Engineer: The surface this minibinder covers is a patch of hydrophobic strand residues bordered by polar loops and helices, on a winged helix-turn-helix domain-containing protein.

The target is: MPNHIFFENNALLLKSRVLQLKGQNIVVALSKNQALLIYCLMNKINEKALLIEYIWPKQNHDLMEARYNQLIFKTRRALNDNGFPSDFILTLKGFGLCLNSDFFDMKEKSFDRDVYMRTQPFIL

The starting binder, 71 residues long, is: MKRKLTPEERRAKRLANRIFKRLARLVKEKQSDIAELERIRAEIEANAGMFSRLDLEIFEIIMSHALRLAQ

The two are predicted to dock like this:
């Protein structure tokens, strides 16, 4: 876990507990755990059990289920109340969460079969 | 601002949701089923041109996680 939160790409700046959507000049102040959740998602930590472990390390994951769900609800509300799109955080039912990449300046196609096959571990 | 999906887009979304559910099930059950992962990969590749960029990114996220569990 980093001691302070910082992440920046072409669309987003997260500094401490302040998240900015750059092109829209939209800013939100987040709680510690809300900022940590966004930081995880920006760093491609998407699976529910991993998110719980990063946010509440060394806690019983079953006991954290309600806190996890409440955190997501509160984070979505904070984002929406401050002008972020309602679909900024996506639920991947049965798996976890991801950020909606439609808000990032990314390539039109993120999947390339030849690159995907060459960069995967050798698994048949 | 949301527009209505075309019939082709709706079909693509339903297929993507089916693939997502198959991947999510493997992760949830912690199954080391490499043959099923390869079948899912083949289906993604065969239909890659019909999926949105977001759908393909989601597949990569879950597939990467499922492959780590299979090791």
């Amino acid at each position: 876990m980093p001691n302070h939160i910082f992440f920046e790409n072409n669309a987003l700046l997260l500094k401490s507990r302040v998240l900015q959507l750059k092109g829209q000049n939209i800013v939100v102040a987040l709680s510690k755990n809300q900022a940590l959740l966004i930081y995880c998602l920006m760093n491609k930590i998407n699976e529910k059990a991993l998110l719980i472990e990063y946010i509440w390390p060394k806690q019983n994951h079953d006991l954290m289920e309600a806190r996890y769900n409440q955190l997501i609800f509160k984070t979505r509300r904070a984002l929406n109340d401050n002008g972020f799109p309602s679909d900024f955080i996506l639920t991947l039912k049965g798996f976890g969460l991801c950020l909606n990449s439609d808000f990032f300046d990314m390539k039109e196609k993120s999947f390339d079969r030849d690159v995907y096959m060459r960069t995967q571990p050798f698994i048949l | 601002m949301k527009r209505k999906l075309t019939p082709e887009e709706r079909r693509a979304k339903r297929l993507a949701n089916r693939i997502f559910k198959r991947l999510a099930r493997l992760v949830k059950e912690k199954q080391s089923d490499i043959a099923e992962l390869e079948r899912i990969r083949a289906e993604i590749e065969a239909n890659a041109g019909m999926f949105s960029r977001l759908d393909l990114e989601i597949f990569e996220i879950i597939m990467s996680h499922a492959l780590r569990l299979a090791q």

Analyst: The binder's third helix lies across target Leu90, Leu92 and Phe95, with support from its first helix. All the structures and outcomes here are computed predictions about the interface, not measurements.

Engineer: Binder Ile62, in helix 3, rests against target Phe95. Is binding gained or reduced with Ile62Val?

Analyst: Gained, in the prediction, so this becomes the baseline. Valine still meets Phe95, while the binder shifts and its Phe20, Val27 and Arg41 reach target Phe95, Glu47 and Phe122, respectively. One carbon fewer may let the helices settle closer.

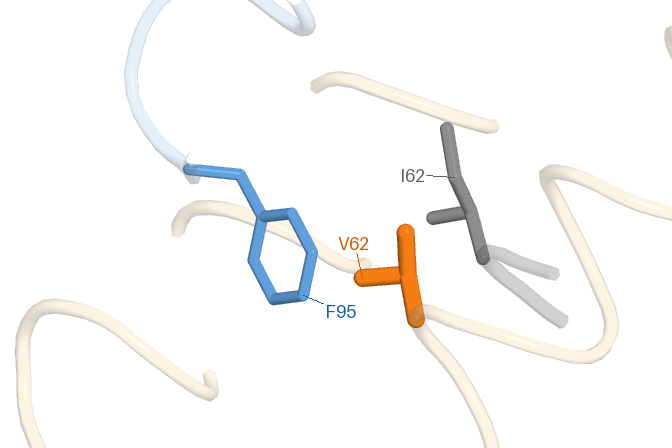
Ile62Val beside target Phe95, with the old side chain gray, the new one orange and target residues blue. Only one of the repeated predictions is pictured each time, with dashes for its possible hydrogen bonds; the text goes by what most predictions agree on, which may be fewer bonds.

Engineer: Staying with that valine against target Phe95, characterise the binding outcome of Val62Leu.

Analyst: Predicted binding is severely impaired, and no reliable pose emerges. Leucine branches farther from the backbone than valine or isoleucine, a shape that may fit poorly here. Valine stays.

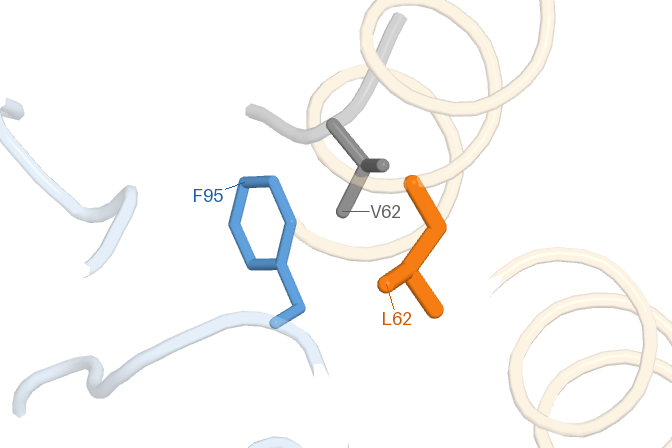
Val62Leu beside target Phe95.

Engineer: Binder Ala24, in helix 1, only grazes target Gly94 and Phe95. What impact does Ala24Gln have on binding strength?

Analyst: Computed strength decreases sharply, so alanine stays. There is no dependable complex to inspect, but glutamine probably needs more room than this target loop leaves.

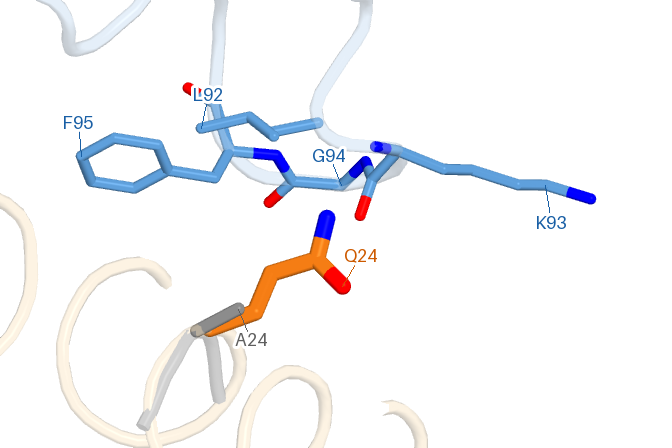
Ala24Gln overlaid on the baseline pose, near target Leu92, Lys93, Gly94 and Phe95.

Engineer: Binder Leu69, near the end of helix 3, has no lasting target contact. What happens to binding with Leu69Lys?

Analyst: It is predicted to go up, and the mutation joins the baseline. Lysine forms a salt bridge with target Glu47. The pose shifts, and binder Arg68 gains a hydrogen bond to the backbone of target Lys44. These links apparently outweigh the contacts lost by binder Arg41, Ile44 and Ala48.

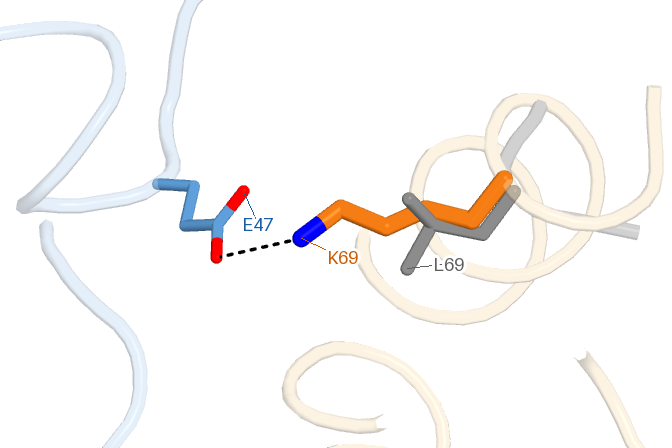
Leu69Lys near target Glu47, with the earlier binder overlaid on the new pose.

Engineer: In helix 3, binder His65 lies against target Asn46 and Phe95 and hydrogen-bonds to the Asn46 backbone. Does His65Phe hold on more tightly?

Analyst: Seemingly not; its modelled grip loosens, and histidine stays. Phenylalanine touches target Asn46, Glu47, Leu50 and Phe95 but cannot make the hydrogen bond. The binder also shifts, breaking the links from its Arg68 and Lys69. Extra packing seems a poor trade for those polar interactions.

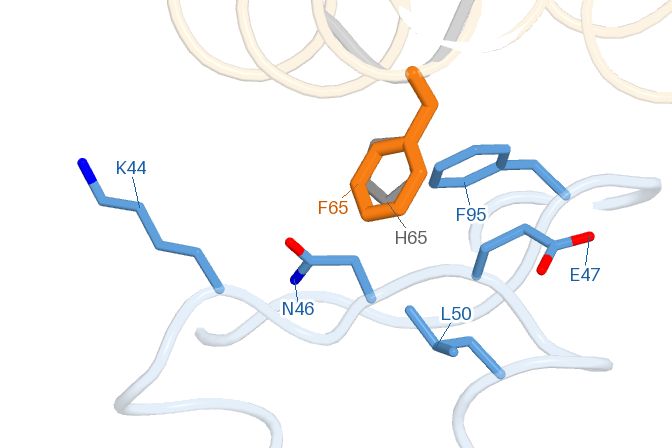
His65Phe among target Lys44, Asn46, Glu47, Leu50 and Phe95.

Engineer: Binder Leu54, early in helix 3, sits against target Leu90. Is the binder improved by Leu54Asn?

Analyst: It appears not; predicted binding worsens greatly, so leucine remains. Asparagine hydrogen-bonds to target Ser101 but gives up Leu90, suggesting that the hydrophobic contact matters more.

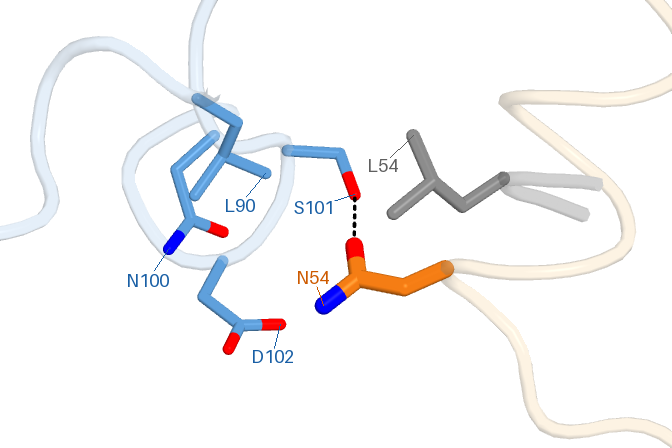
Leu54Asn near target Leu90, Asn100, Ser101 and Asp102.

Engineer: Binder Ala48, in helix 2, now has no consistent partner on the target. Is binding gained or reduced with Ala48Leu?

Analyst: Neither; the prediction is about the same, and the baseline stands. Leucine reaches target Arg113, Asp114 and Met117, and the shifted binder adds contacts with target Tyr116, Met117 and Phe122. The contacts don't explain why this brings no benefit.

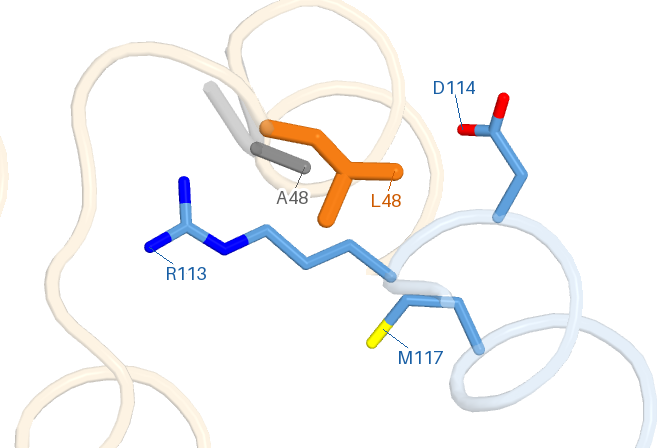
Ala48Leu beside target Arg113, Asp114 and Met117.

Engineer: Binder Val27, in helix 1, nestles against target Glu47 and Phe95. How would you characterise Val27Ile?

Analyst: Binding is badly impaired in the prediction, with no trustworthy pose. The extra carbon on a stiff, branched side chain may be hard to accommodate. Valine is kept.

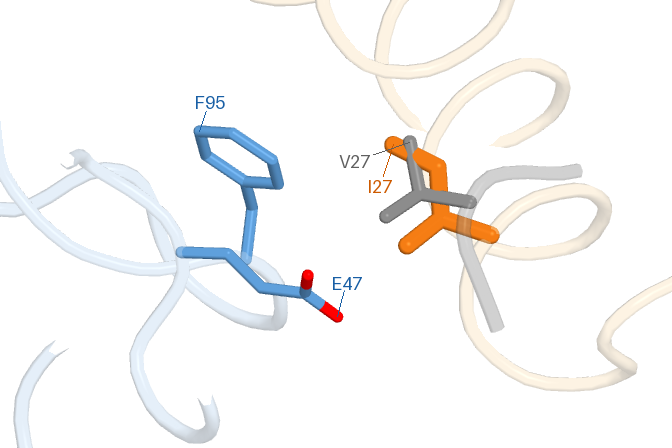
Val27Ile overlaid on the baseline pose, beside target Glu47 and Phe95.

Engineer: Back at binder Leu54, which contacts target Leu90, identify the impact of Leu54His.

Analyst: Expected binding strength decreases, so leucine stays. Histidine only brushes Leu90, although the pose shifts and binder Glu57 gains a hydrogen bond to target Ser101. A flat, polar ring probably covers this hydrophobic spot less well.

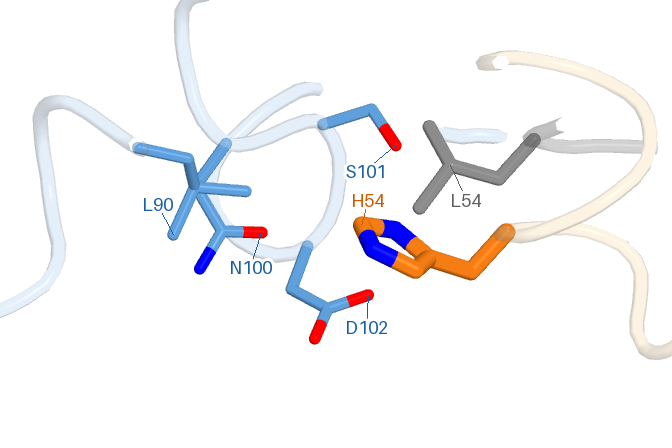
Leu54His near target Leu90, Asn100, Ser101 and Asp102.

Engineer: Binder Leu56, in helix 3, makes no stable target contact. What happens with Leu56Trp?

Analyst: Predicted binding goes down, and the mutation is dropped. Tryptophan meets target Phe111, Tyr116 and Met117 as the binder shifts. Those added contacts leave the decline unexplained.

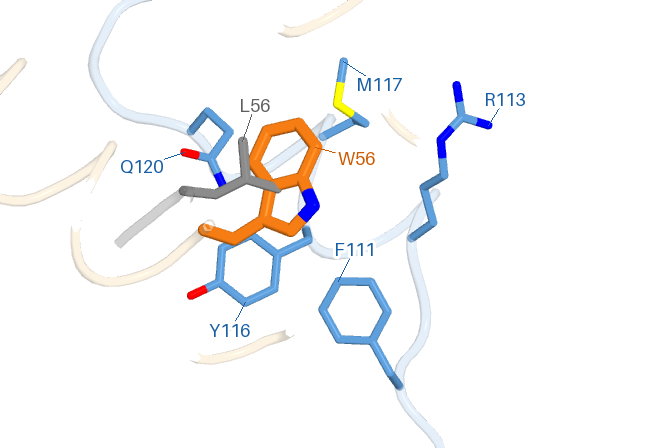
Leu56Trp among target Phe111, Arg113, Tyr116, Met117 and Gln120.

Engineer: Binder Asn17, in helix 1, also lacks a regular target partner. Does Asn17Lys hold on more tightly?

Analyst: Seemingly yes, by the prediction, and it enters the baseline. Lysine only skims target Phe122 and Ile123, but the pose moves and binder Glu57 hydrogen-bonds to target Ser101. The benefit may therefore be indirect.

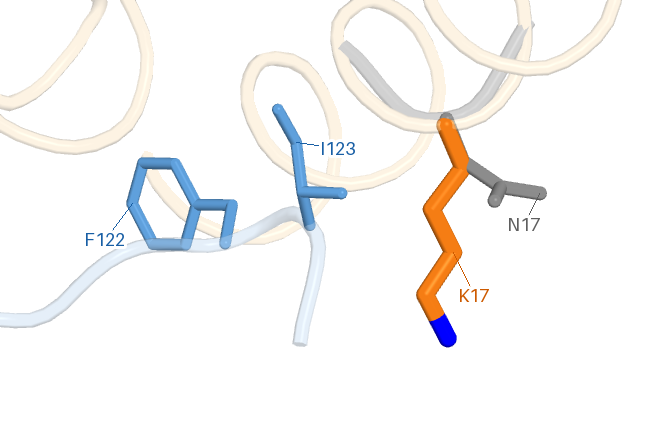
Asn17Lys near target Phe122 and Ile123.

Engineer: Binder Arg53, in helix 3, forms a salt bridge with target Asp102. Is Arg53Leu an improvement?

Analyst: It appears not; computed binding worsens, so arginine stays. Leucine finds no lasting contact. The shifted binder picks up target Met117 and Phe122 elsewhere, which apparently cannot replace the charge pair.

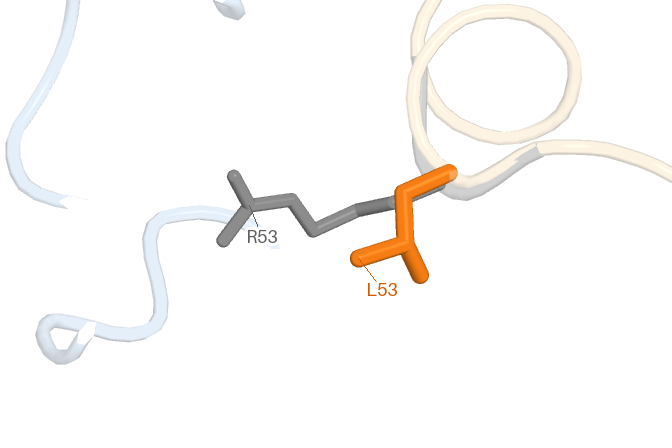
Close-up of Arg53Leu, with no target residue near enough to be drawn.

Engineer: Binder Leu54 now touches target Pro121 as well as Leu90. Is binding gained or reduced with Leu54Gln?

Analyst: Reduced, as modelled, and the baseline holds. Glutamine keeps Leu90 and hydrogen-bonds to target Asn100 but loses Pro121, while binder His65 slips off target Glu47. Its carbon chain probably replaces only part of leucine's packing.

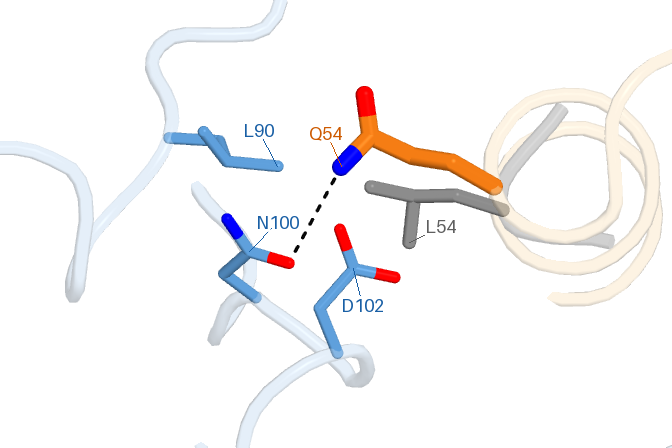
Leu54Gln near target Leu90, Asn100 and Asp102.

Engineer: This step repeats Leu54Asn on the current baseline, where the leucine meets both target Leu90 and Pro121. Characterise the outcome.

Analyst: Predicted binding is again severely impaired, and leucine stays. Asparagine hydrogen-bonds to the side chain and backbone of target Ser101 but loses both hydrophobic partners. Being shorter than glutamine, it likely offers too little nonpolar surface.

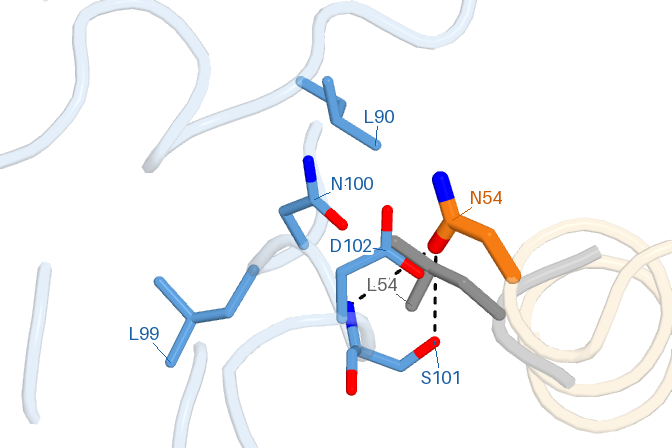
Leu54Asn among target Leu90, Leu99, Asn100, Ser101 and Asp102.

Engineer: Binder Lys17 lightly touches target Phe122 and Ile123. What is the impact of Lys17Trp?

Analyst: Computed binding strength decreases, so lysine remains. Tryptophan lies against Phe122 but no longer reaches Ile123. Lysine's charge or flexibility may suit this edge better, though the contacts don't settle it.

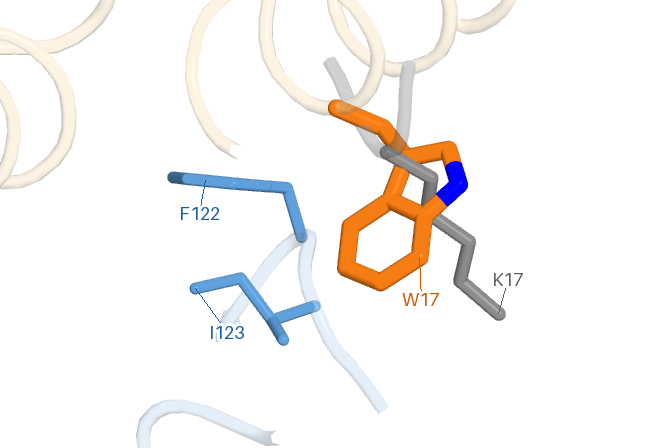
Lys17Trp beside target Phe122 and Ile123.

Engineer: Binder His65 contacts target Asn46, Glu47 and Phe95, and still bonds to the Asn46 backbone. What happens with His65Leu?

Analyst: Binding is expected to fall steeply, and no convincing pose appears. Histidine stays. Phenylalanine at least keeps a flat ring, whereas leucine offers neither ring nor side-chain hydrogen bond, which may explain the larger loss.

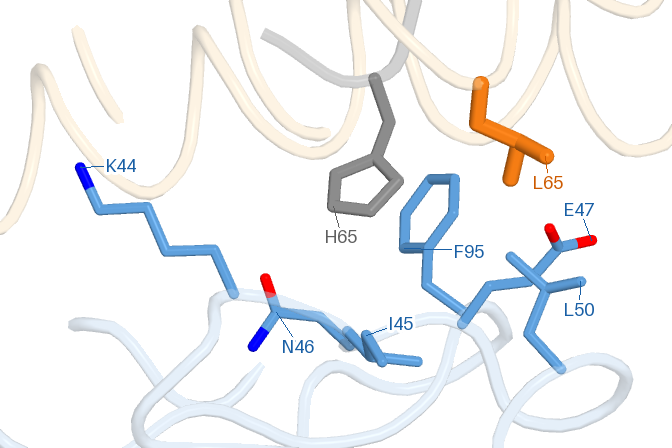
His65Leu among target Lys44, Ile45, Asn46, Glu47, Leu50 and Phe95.

Engineer: Binder Met50, in helix 2, just grazes target Phe122. Does Met50Val grip more tightly?

Analyst: Seemingly not; its predicted grip stays similar, and methionine is retained. Valine makes the same glancing contact, so this position probably contributes little.

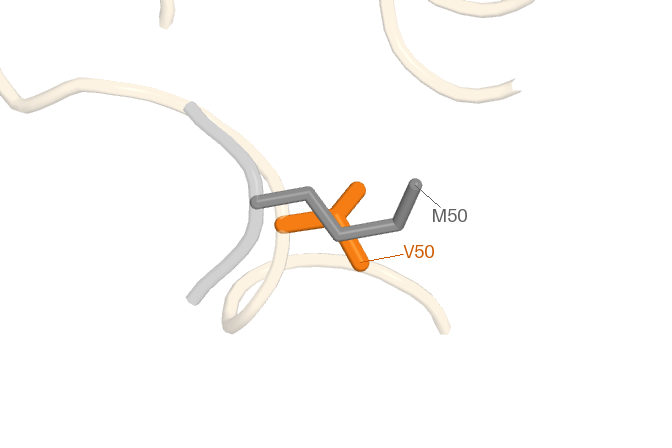
Close-up of Met50Val, with no target residue drawn.

Engineer: Returning to binder Val27, against target Glu47 and Phe95, is the binder improved by Val27Arg?

Analyst: It appears not; modelled binding worsens, so valine stays. Arginine forms a salt bridge with Glu47 but leaves Phe95. Binder Lys69 loses its own bridge to Glu47, and binder Ile61 loses Phe95. Unlike isoleucine, arginine may bend out of this tight spot, only to compete for a charge already paired.

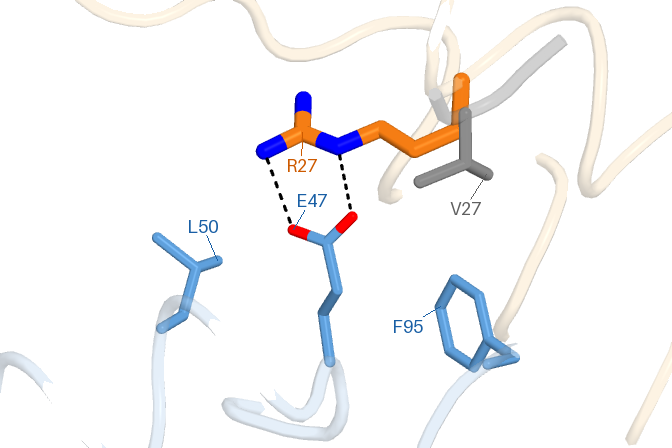
Val27Arg near target Glu47, Leu50 and Phe95.

Engineer: Binder Arg68, in helix 3, hydrogen-bonds to the backbone of target Lys44. Is binding gained or reduced with Arg68Glu?

Analyst: Neither; predicted binding is essentially unchanged, and the baseline keeps arginine. Glutamate makes no persistent contact, suggesting that this peripheral hydrogen bond is dispensable.

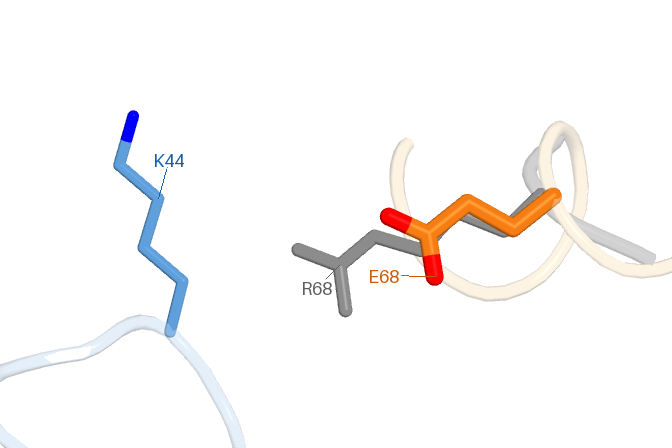
Arg68Glu near target Lys44.

Engineer: Which design comes out best overall?

Analyst: Asn17Lys+Ile62Val+Leu69Lys, which has a confidently modelled interface and is predicted to bind far better than the start.

Its sequence is: MKRKLTPEERRAKRLAKRIFKRLARLVKEKQSDIAELERIRAEIEANAGMFSRLDLEIFEIVMSHALRKAQ

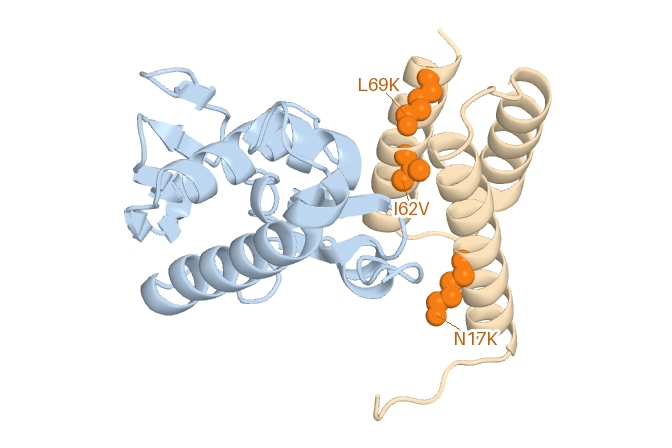
The final complex, with the target pale blue, the binder pale orange and side chains that differ from the start as orange spheres.

Engineer: So what does this target want from a binder?

Analyst: The predictions favor compact side chains around target Phe95, namely binder Ala24, Val27 and Val62, and a hydrophobic Leu54 against target Leu90 and Pro121. Binder Phe20, Ile58 and Ile61 extend the packing, and binder Asp55 bonds to the backbone of the target's tail, though no step tests those four.

Around that core, they favor binder His65 for its ring and its bond to target Asn46, and positive charges at binder positions 53 and 69, facing target Asp102 and Glu47. Lysine is preferred at binder position 17, while positions 48, 50 and 68 tolerate the mutations tried.

They argue against larger side chains in the compact cluster, polar replacements for binder Leu54, tryptophan at binder position 17 or 56, and new contacts that displace the existing salt bridges.